The target is a polyketide cyclase / dehydrase and lipid transport family protein from Clostridium.

Target sequence: MYKFSNSIVIPKKLEDIFNLFVELKVFSIIWDHILNMEKLSEEPLGEGTKLRSIMLSDDIELQSTAEIIDFITNKIFTIKSKRGGVQTIYKYSFEKLDEGTLVQYLAEVNFDNFQEDLAEQIFEVIKEDDLNHLEKLQNYFTDELVCCVS

Starting binder sequence: QRPATLNAAPFQAALLSSSPEEQRQLLRKRKEVLERRIRSGEDVSPKSVSLLRSLLRKYAPDYGEEFERVLAQ

The two are predicted to dock like this:
Amino acid sequence: MYKFSNSIVIPKKLEDIFNLFVELKVFSIIWDHILNMEKLSEEPLGEGTKLRSIMLSDDIELQSTAEIIDFITNKIFTIKSKRGGVQTIYKYSFEKLDEGTLVQYLAEVNFDNFQEDLAEQIFEVIKEDDLNHLEKLQNYFTDELVCCVS
Amino acid sequence: QRPATLNAAPFQAALLSSSPEEQRQLLRKRKEVLERRIRSGEDVSPKSVSLLRSLLRKYAPDYGEEFERVLAQ
């Protein structure tokens, strides 16, 4: 079982931060490779919503699907994707504090039909890639004058 | 300059859902990206390098030999 977590306090209103998730804007802010995330249906965002990500990997445009598997307005946003025998689940939680918002996530990565050594290597790089993801979210709010750089 | 993020999850997903020829193309592209970053002095994670070495050995050994020569510089 491959898991990691992180947290940050962002001095902004919880609702403003959560709205980036609802508007599907957050993903291109925290993952450099994601160009766009869009709904596959017209229904309001919620548990069961299917998504399509458009990504770049080494200048190659890729598409992948994802699903919201847990959604509680201003509290929980959980997204799952599974591609090529690699499943990732990111559970974000939000808590109001006097100084701002506590944003936390638990990431879980599962491998289907992989040699353990290779799975561990992939996991460690995924974990390393994600180390600064919450800081990128925080910087988005502090770097509003330079928002064009992403 | 952007951070040297390799985005292992989407790359790995694309690799494992591809034909052998497509796998070779994906690996060649990733190899070229890492080689350019190494030559330019960019900070590249040892874990990312080790993973690519493992993938090249399995799926594209000839590219693996080329990569090893660059790493030895």
């Amino acid at each position: 079982m491959y898991k990691f977590s992180n947290s940050i306090v962002i001095p902004k209103k919880l609702e403003d931060i959560f709205n980036l998730f609802v508007e599907l804007k957050v993903f291109s802010i925290i993952w450099d490779h994601i160009l766009n995330m869009e709904k596959l249906s017209e229904e309001p965002l919620g548990e069961g919503t299917k998504l399509r990500s458009i990504m770049l990997s080494d200048d190659i445009e890729l598409q992948s699907t994802a699903e919201i598997i847990d959604f509680i307005t201003n509290k929980i946003f959980t997204i799952k994707s599974k591609r090529g025998g690699v499943q990732t689940i990111y559970k974000y939680s939000f808590e109001k504090l006097d100084e701002g918002t506590l944003v936390q996530y638990l990431a879980e990565v599962n491998f289907d039909n992989f040699q353990e050594d290779l799975a561990e290597q992939i996991f460690e790089v995924i974990k390393e890639d994600d180390l600064n993801h919450l800081e990128k979210l925080q910087n988005y709010f502090t770097d509003e004058l330079v928002c064009c750089v992403s | 300059q952007r951070p040297a993020t390799l985005n292992a999850a989407p790359f790995q997903a694309a690799l494992l859902s591809s034909s052998p020829e497509e796998q070779r193309q994906l690996l060649r592209k990733r190899k070229e990206v890492l080689e350019r970053r190494i030559r330019s002095g960019e900070d590249v994670s040892p874990k990312s390098v080790s993973l690519l070495r493992s993938l090249l050995r399995k799926y594209a050994p000839d590219y693996g030999e080329e990569f090893e020569r660059v790493l030895a510089q």

All structures and binding effects described here are computed predictions, not laboratory measurements.

What does A13V, in the binder's first helix, do to the starting design?

Result: It gives a predicted loss, so the starting design remains the running best. Binder A13 rests against target R83, and valine keeps that contact while also reaching V86. The added contact brings no benefit, perhaps because a branched side chain crowds this spot.

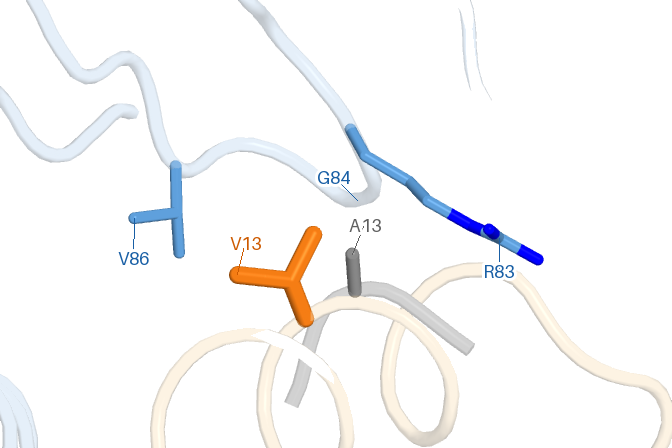
Binder mutation A13V beside target R83, G84 and V86, with the old side chain in gray, the new one in orange and target residues in blue. In every panel, a dashed line is a polar contact in that particular model; the text goes by what most predictions agree on, which may be fewer bonds.

How does L6F+F11W+A14M+K29V fare, spread over the binder's opening loop and first two helices?

Result: The predicted loss is large, and the mutant is dropped. Beforehand, binder L6 grazes target D129, F11 grazes S57 and D58, A14 lies against L62, and K29 against I60. The mutant cannot be placed reliably on the target, so its contacts are unknown and no single mutation can be blamed.

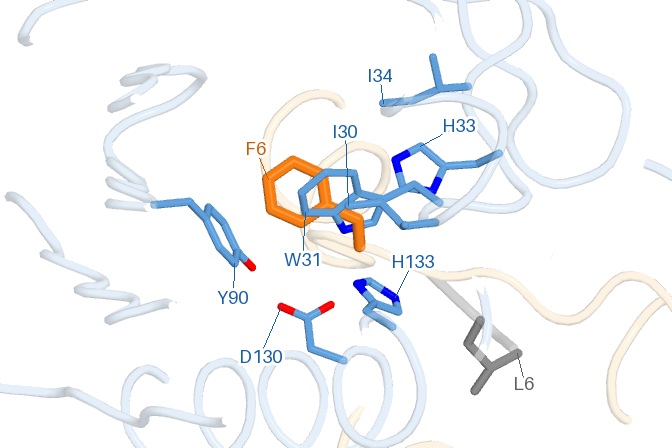
L6F, with the mutant laid onto the earlier pose, near target residues including W31, H33 and D130.

What happens with K29L alone, in the second helix?

Result: A large predicted loss follows, and K29 stays. The lysine packs against target I60, whereas the leucine mutant has no dependable modelled position. Lysine may suit this site because it offers both a nonpolar stem for I60 and a positive charge near the target's acidic D58 and D59. The earlier valine would also lack that charge.

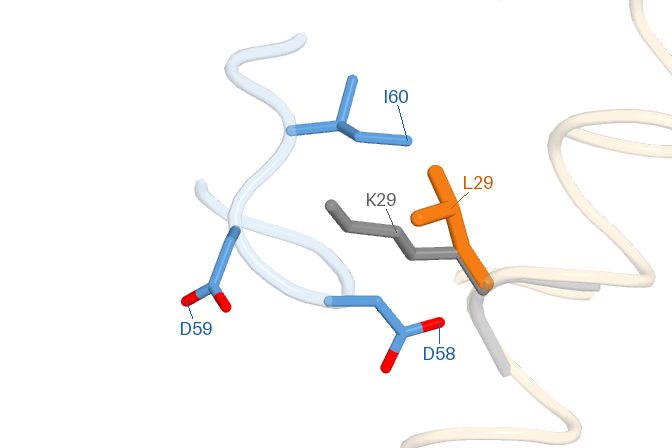
K29L, with the mutant laid onto the earlier pose, beside target D58, D59 and I60.

What is the effect of A13G, in the first helix?

Result: This is a predicted gain, and the mutant becomes the running best. Where alanine presses on target R83, glycine only skims R83, G84 and V86, and binder L16 eases off target G84. Glycine ranks above alanine and alanine above valine, which suggests that the helix has little room for a side chain here.

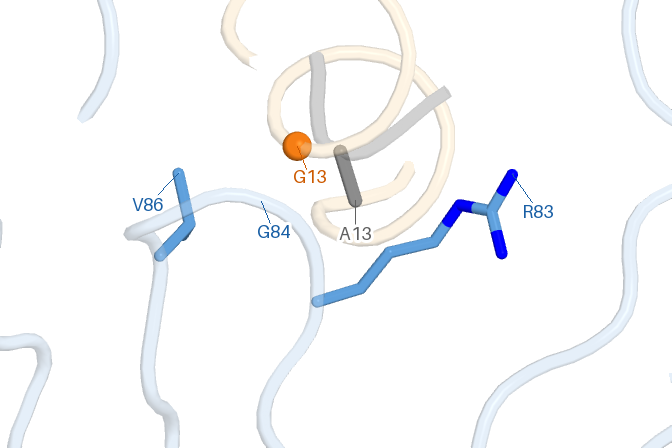
A13G beside target R83, G84 and V86.

With A13G carried forward, how does L16M in the first helix compare?

Result: The mutant shows a predicted loss and is set aside. Binder L16 lightly touches target G84, V86 and I122, while the longer methionine settles against R83 and G84. The binder shifts, with P10 moving from target M55 to S57, Q12 leaving I122 and R2 leaving D32. The lost nonpolar packing may outweigh what methionine adds.

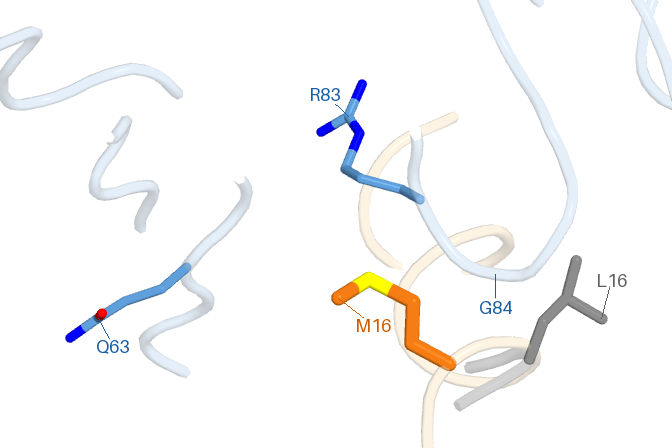
L16M near target Q63, R83 and G84, with the old binder laid onto the new pose.

What comes of L26V, in the second helix?

Result: A predicted loss leaves the running best unchanged. Binder L26 only brushes target I60, and the shorter valine packs against it in a shifted pose. Binder A9, L15 and L16 pick up target H33, V86 and M55, respectively, but P10 loses its packing with M55, Q12 with I122 and R30 with D58. The rearrangement appears to be a poor trade.

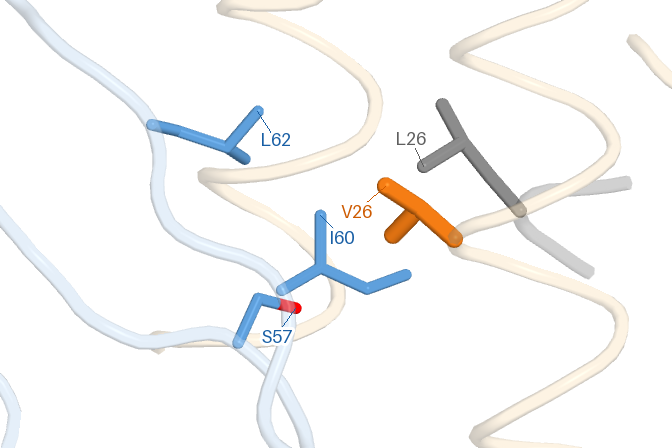
L26V beside target S57, I60 and L62.

How does the design respond to T5R, in the opening loop?

Result: It takes a large predicted loss, so T5 is retained. The small, neutral threonine sits against target H33, whereas arginine brings a positive charge close to target K136. Repulsion between the like charges is a likely cause.

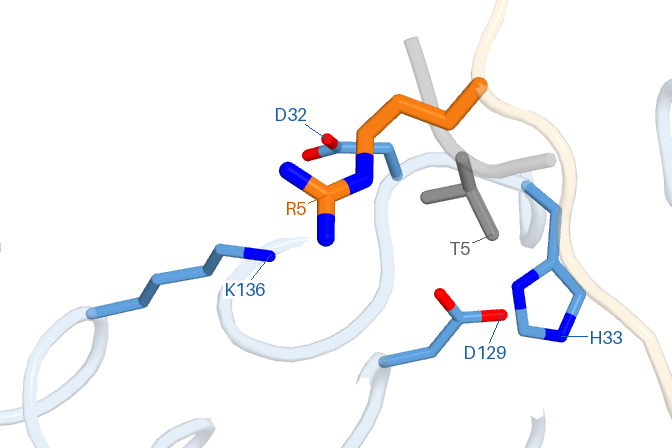
T5R among target D32, H33, D129 and K136.

Does V33L, in the second helix, make a difference?

Result: It brings a predicted loss and is not kept. Both valine and leucine lie against target D58, and binder L16 regains its packing with target G84. These contacts do not explain the outcome.

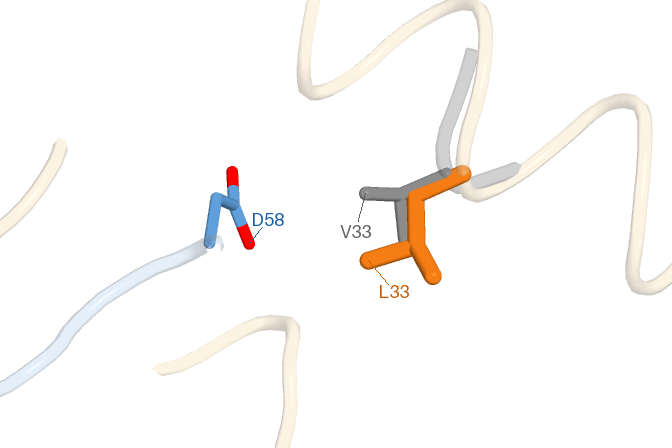
V33L next to target D58.

What does A4H do in the opening loop?

Result: Predicted binding is essentially unchanged, and the running best keeps A4. Alanine has no lasting contact with the target, and histidine only grazes D58, as might be expected at the edge of an interface. Elsewhere, binder L16 gains target G84 while R2 loses D32.

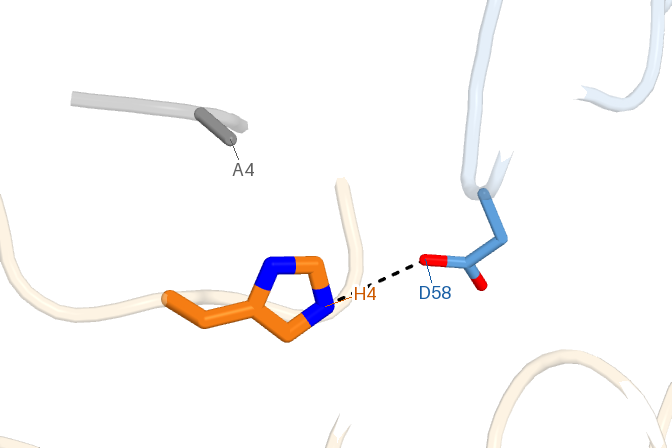
A4H near target D58, with the old binder laid onto the new pose.

How does A4R+L6N+F11H+K58S compare, with changes in the opening loop and the first and third helices?

Result: The set is rejected with a large predicted loss. Binder position 4 stays free of steady contact, and position 6 loses its light touch on target D58 and D129. Binder F11 skims S57, D58 and L62, but histidine instead packs against W31 and H33 and hydrogen-bonds to H33. Binder K58 lies against target Q115, while serine just reaches L118.

The pose also moves. Binder L16 meets target V86, L26 meets L62 and K47 forms a salt bridge with E128, while R2, P10 and Q12 part from D32, M55 and I122, respectively. The cost cannot be assigned to any one mutation.

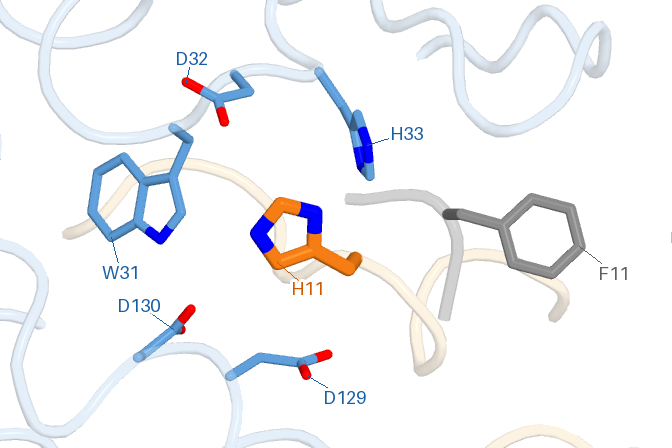
F11H near target W31, D32, H33, D129 and D130, with the old binder laid onto the new pose.

What follows from R30A, in the second helix?

Result: The outcome is a large predicted loss, and R30 stays. The arginine hydrogen-bonds to target S57 and both packs against D58 and forms a salt bridge with it. Alanine does none of this. The binder shifts, R2 leaves target D32, and binder R36 pairs with D58 instead. That substitute seems insufficient, suggesting that the placement of the positive charge matters.

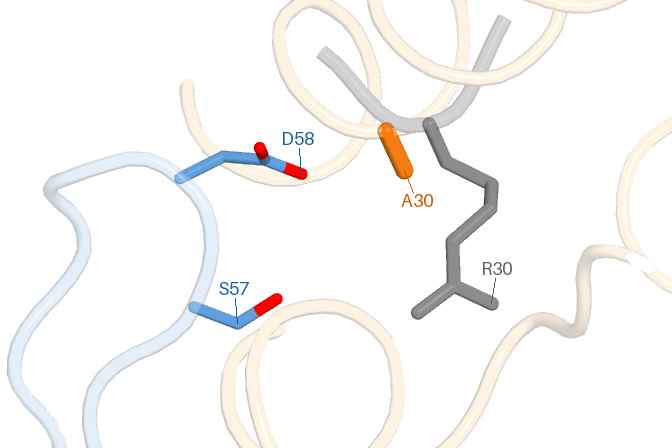
R30A beside target S57 and D58.

How does A9D, in the first helix, fare?

Result: A large predicted loss rules it out. Binder A9 packs against the nonpolar target I126, whereas aspartate lies against H33 and hydrogen-bonds to S57 in a shifted pose. Binder Q12 loses target I122, and R2 trades D32 for a hydrogen bond to the E128 backbone. Putting a charge into a nonpolar contact probably costs more than the new hydrogen bonds return.

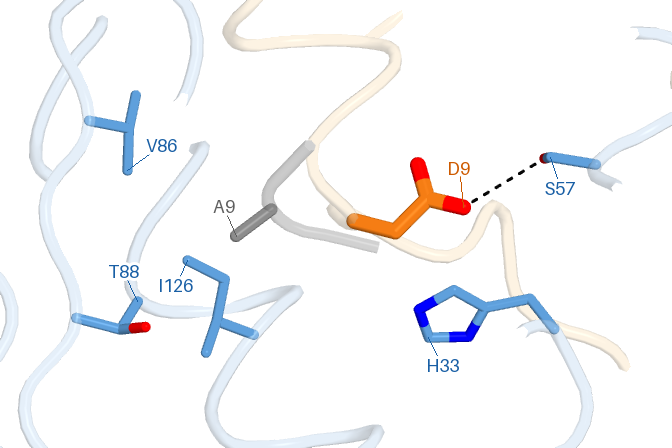
A9D among target H33, S57, V86, T88 and I126.

What is the effect of S48F, in the third helix?

Result: It gives a predicted loss, so serine remains. Binder S48 brushes target V125 and E128, and phenylalanine packs against V125. Binder L16 also gains target G84 as R2 loses D32. The contacts give no clear reason, though a bulky ring may be a poor neighbour for the charged E128.

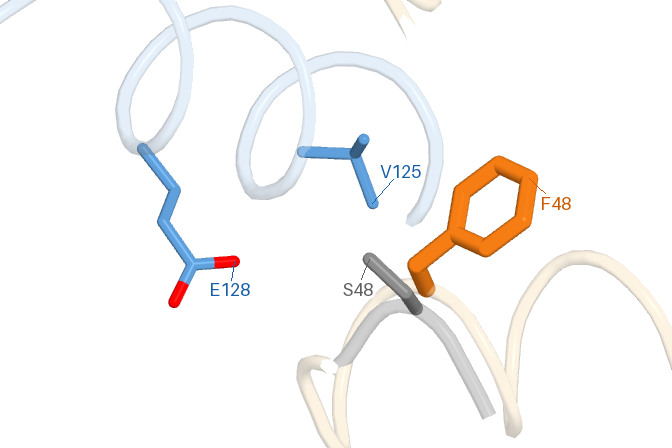
S48F beside target V125 and E128.

What happens with Q12V, in the first helix?

Result: A predicted gain makes A13G+Q12V the running best. Both glutamine and valine pack against target I122, but a compact nonpolar side chain plausibly matches isoleucine better than a polar amide does. Elsewhere, binder N7 and S17 gain hydrogen bonds to target H33 and R83, respectively, L16 settles against G84, and R2 leaves D32.

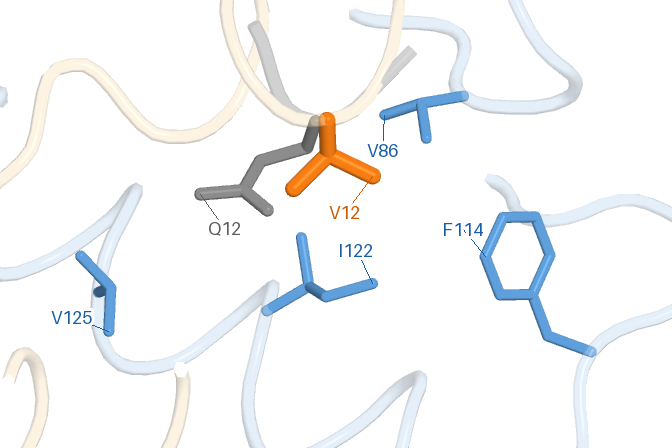
Q12V among target V86, F114, I122 and V125.

On that background, how does L16M+Q25E+R30K+K58L, spanning three helices, compare?

Result: Together they give a predicted gain, and all four join the running best. Binder M16 packs against target G84 and F114 as leucine does, and position 25 has no steady contact before or after. Binder K30 preserves arginine's hydrogen bond to S57 and its packing and salt bridge with D58, and adds packing against I60. Binder L58 lightly touches target L118, where lysine has no lasting contact in this background.

Binder N7 gains packing and a hydrogen bond with target S57, plus a backbone hydrogen bond with D129. Meanwhile, binder A14 and K47 lose packing with target L62 and E124, and S17 loses its hydrogen bond to R83. No mutation can be credited alone. L16M by itself gives a predicted loss in the earlier background, so here it may either fit better or be offset by the others.

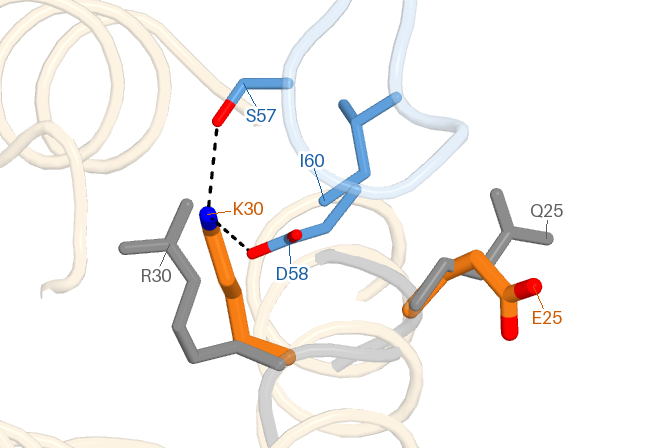
R30K and Q25E, shown with target S57, D58 and I60.

What does A14I, in the first helix, do to this design?

Result: The prediction is about level, and A14 stays. Alanine skims target L62 and R83, and isoleucine packs against both. Binder S17 swaps its hydrogen bond to the target G84 backbone for one to R83. There seems to be room for the larger side chain, but no clear reward for filling it.

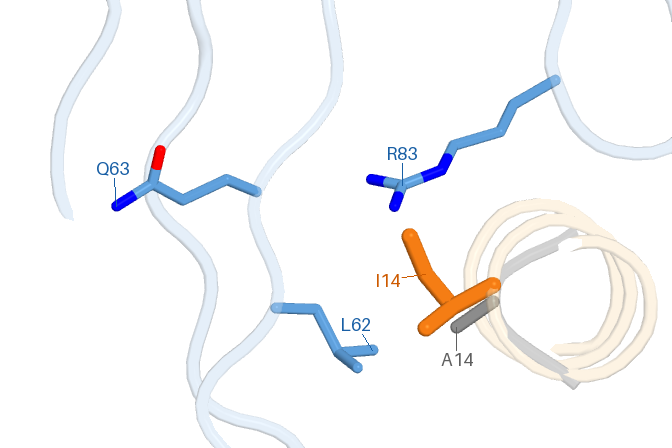
A14I beside target L62, Q63 and R83.

The best design overall is Q12V+A13G+L16M+Q25E+R30K+K58L, which shows a large predicted gain over the start and has a confidently modelled interface.

Final binder sequence: QRPATLNAAPFVGALMSSSPEEQRELLRKKKEVLERRIRSGEDVSPKSVSLLRSLLRLYAPDYGEEFERVLAQ

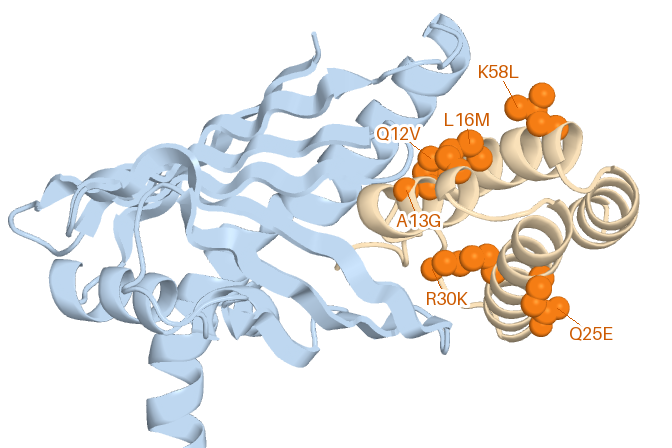
The whole final complex, with the target in pale blue, the binder in pale orange and the side chains that differ from the start as orange spheres.

Against this target, the predictions favor a first helix with a compact, mostly nonpolar face. Binder A8, A9, P10 and F11 meet target V125, I126, M55 and I60, respectively, while V12 fits against V86, F114 and I122, and M16 against G84 and F114. Valine is preferred to glutamine at position 12, and glycine does best of the residues tried at 13.

In the second helix, they favor long, positively charged side chains around target D58 and I60. Binder K29 lies against I60, lysine or arginine at 30 engages S57 and D58, and R37 also pairs with D58, which the compact V33 packs against. Polar residues complete the modelled interface: binder T5 and N7 hydrogen-bond with target D129, N7 also with S57, S45 with E128, and S50 and S54 with Q121. Binder K47 pairs with target E124, beside the nonpolar L51 on Q121, I122 and V125.

The predictions most disfavor aspartate at binder position 9, arginine at 5, and replacing the positive side chain at 29 or 30 with a nonpolar one. They also argue against added bulk at 13, 33 or 48 and against shortening L26 to valine. An extra local contact is no assurance of a predicted gain, especially when the binder shifts and gives up its first-helix packing against target I122.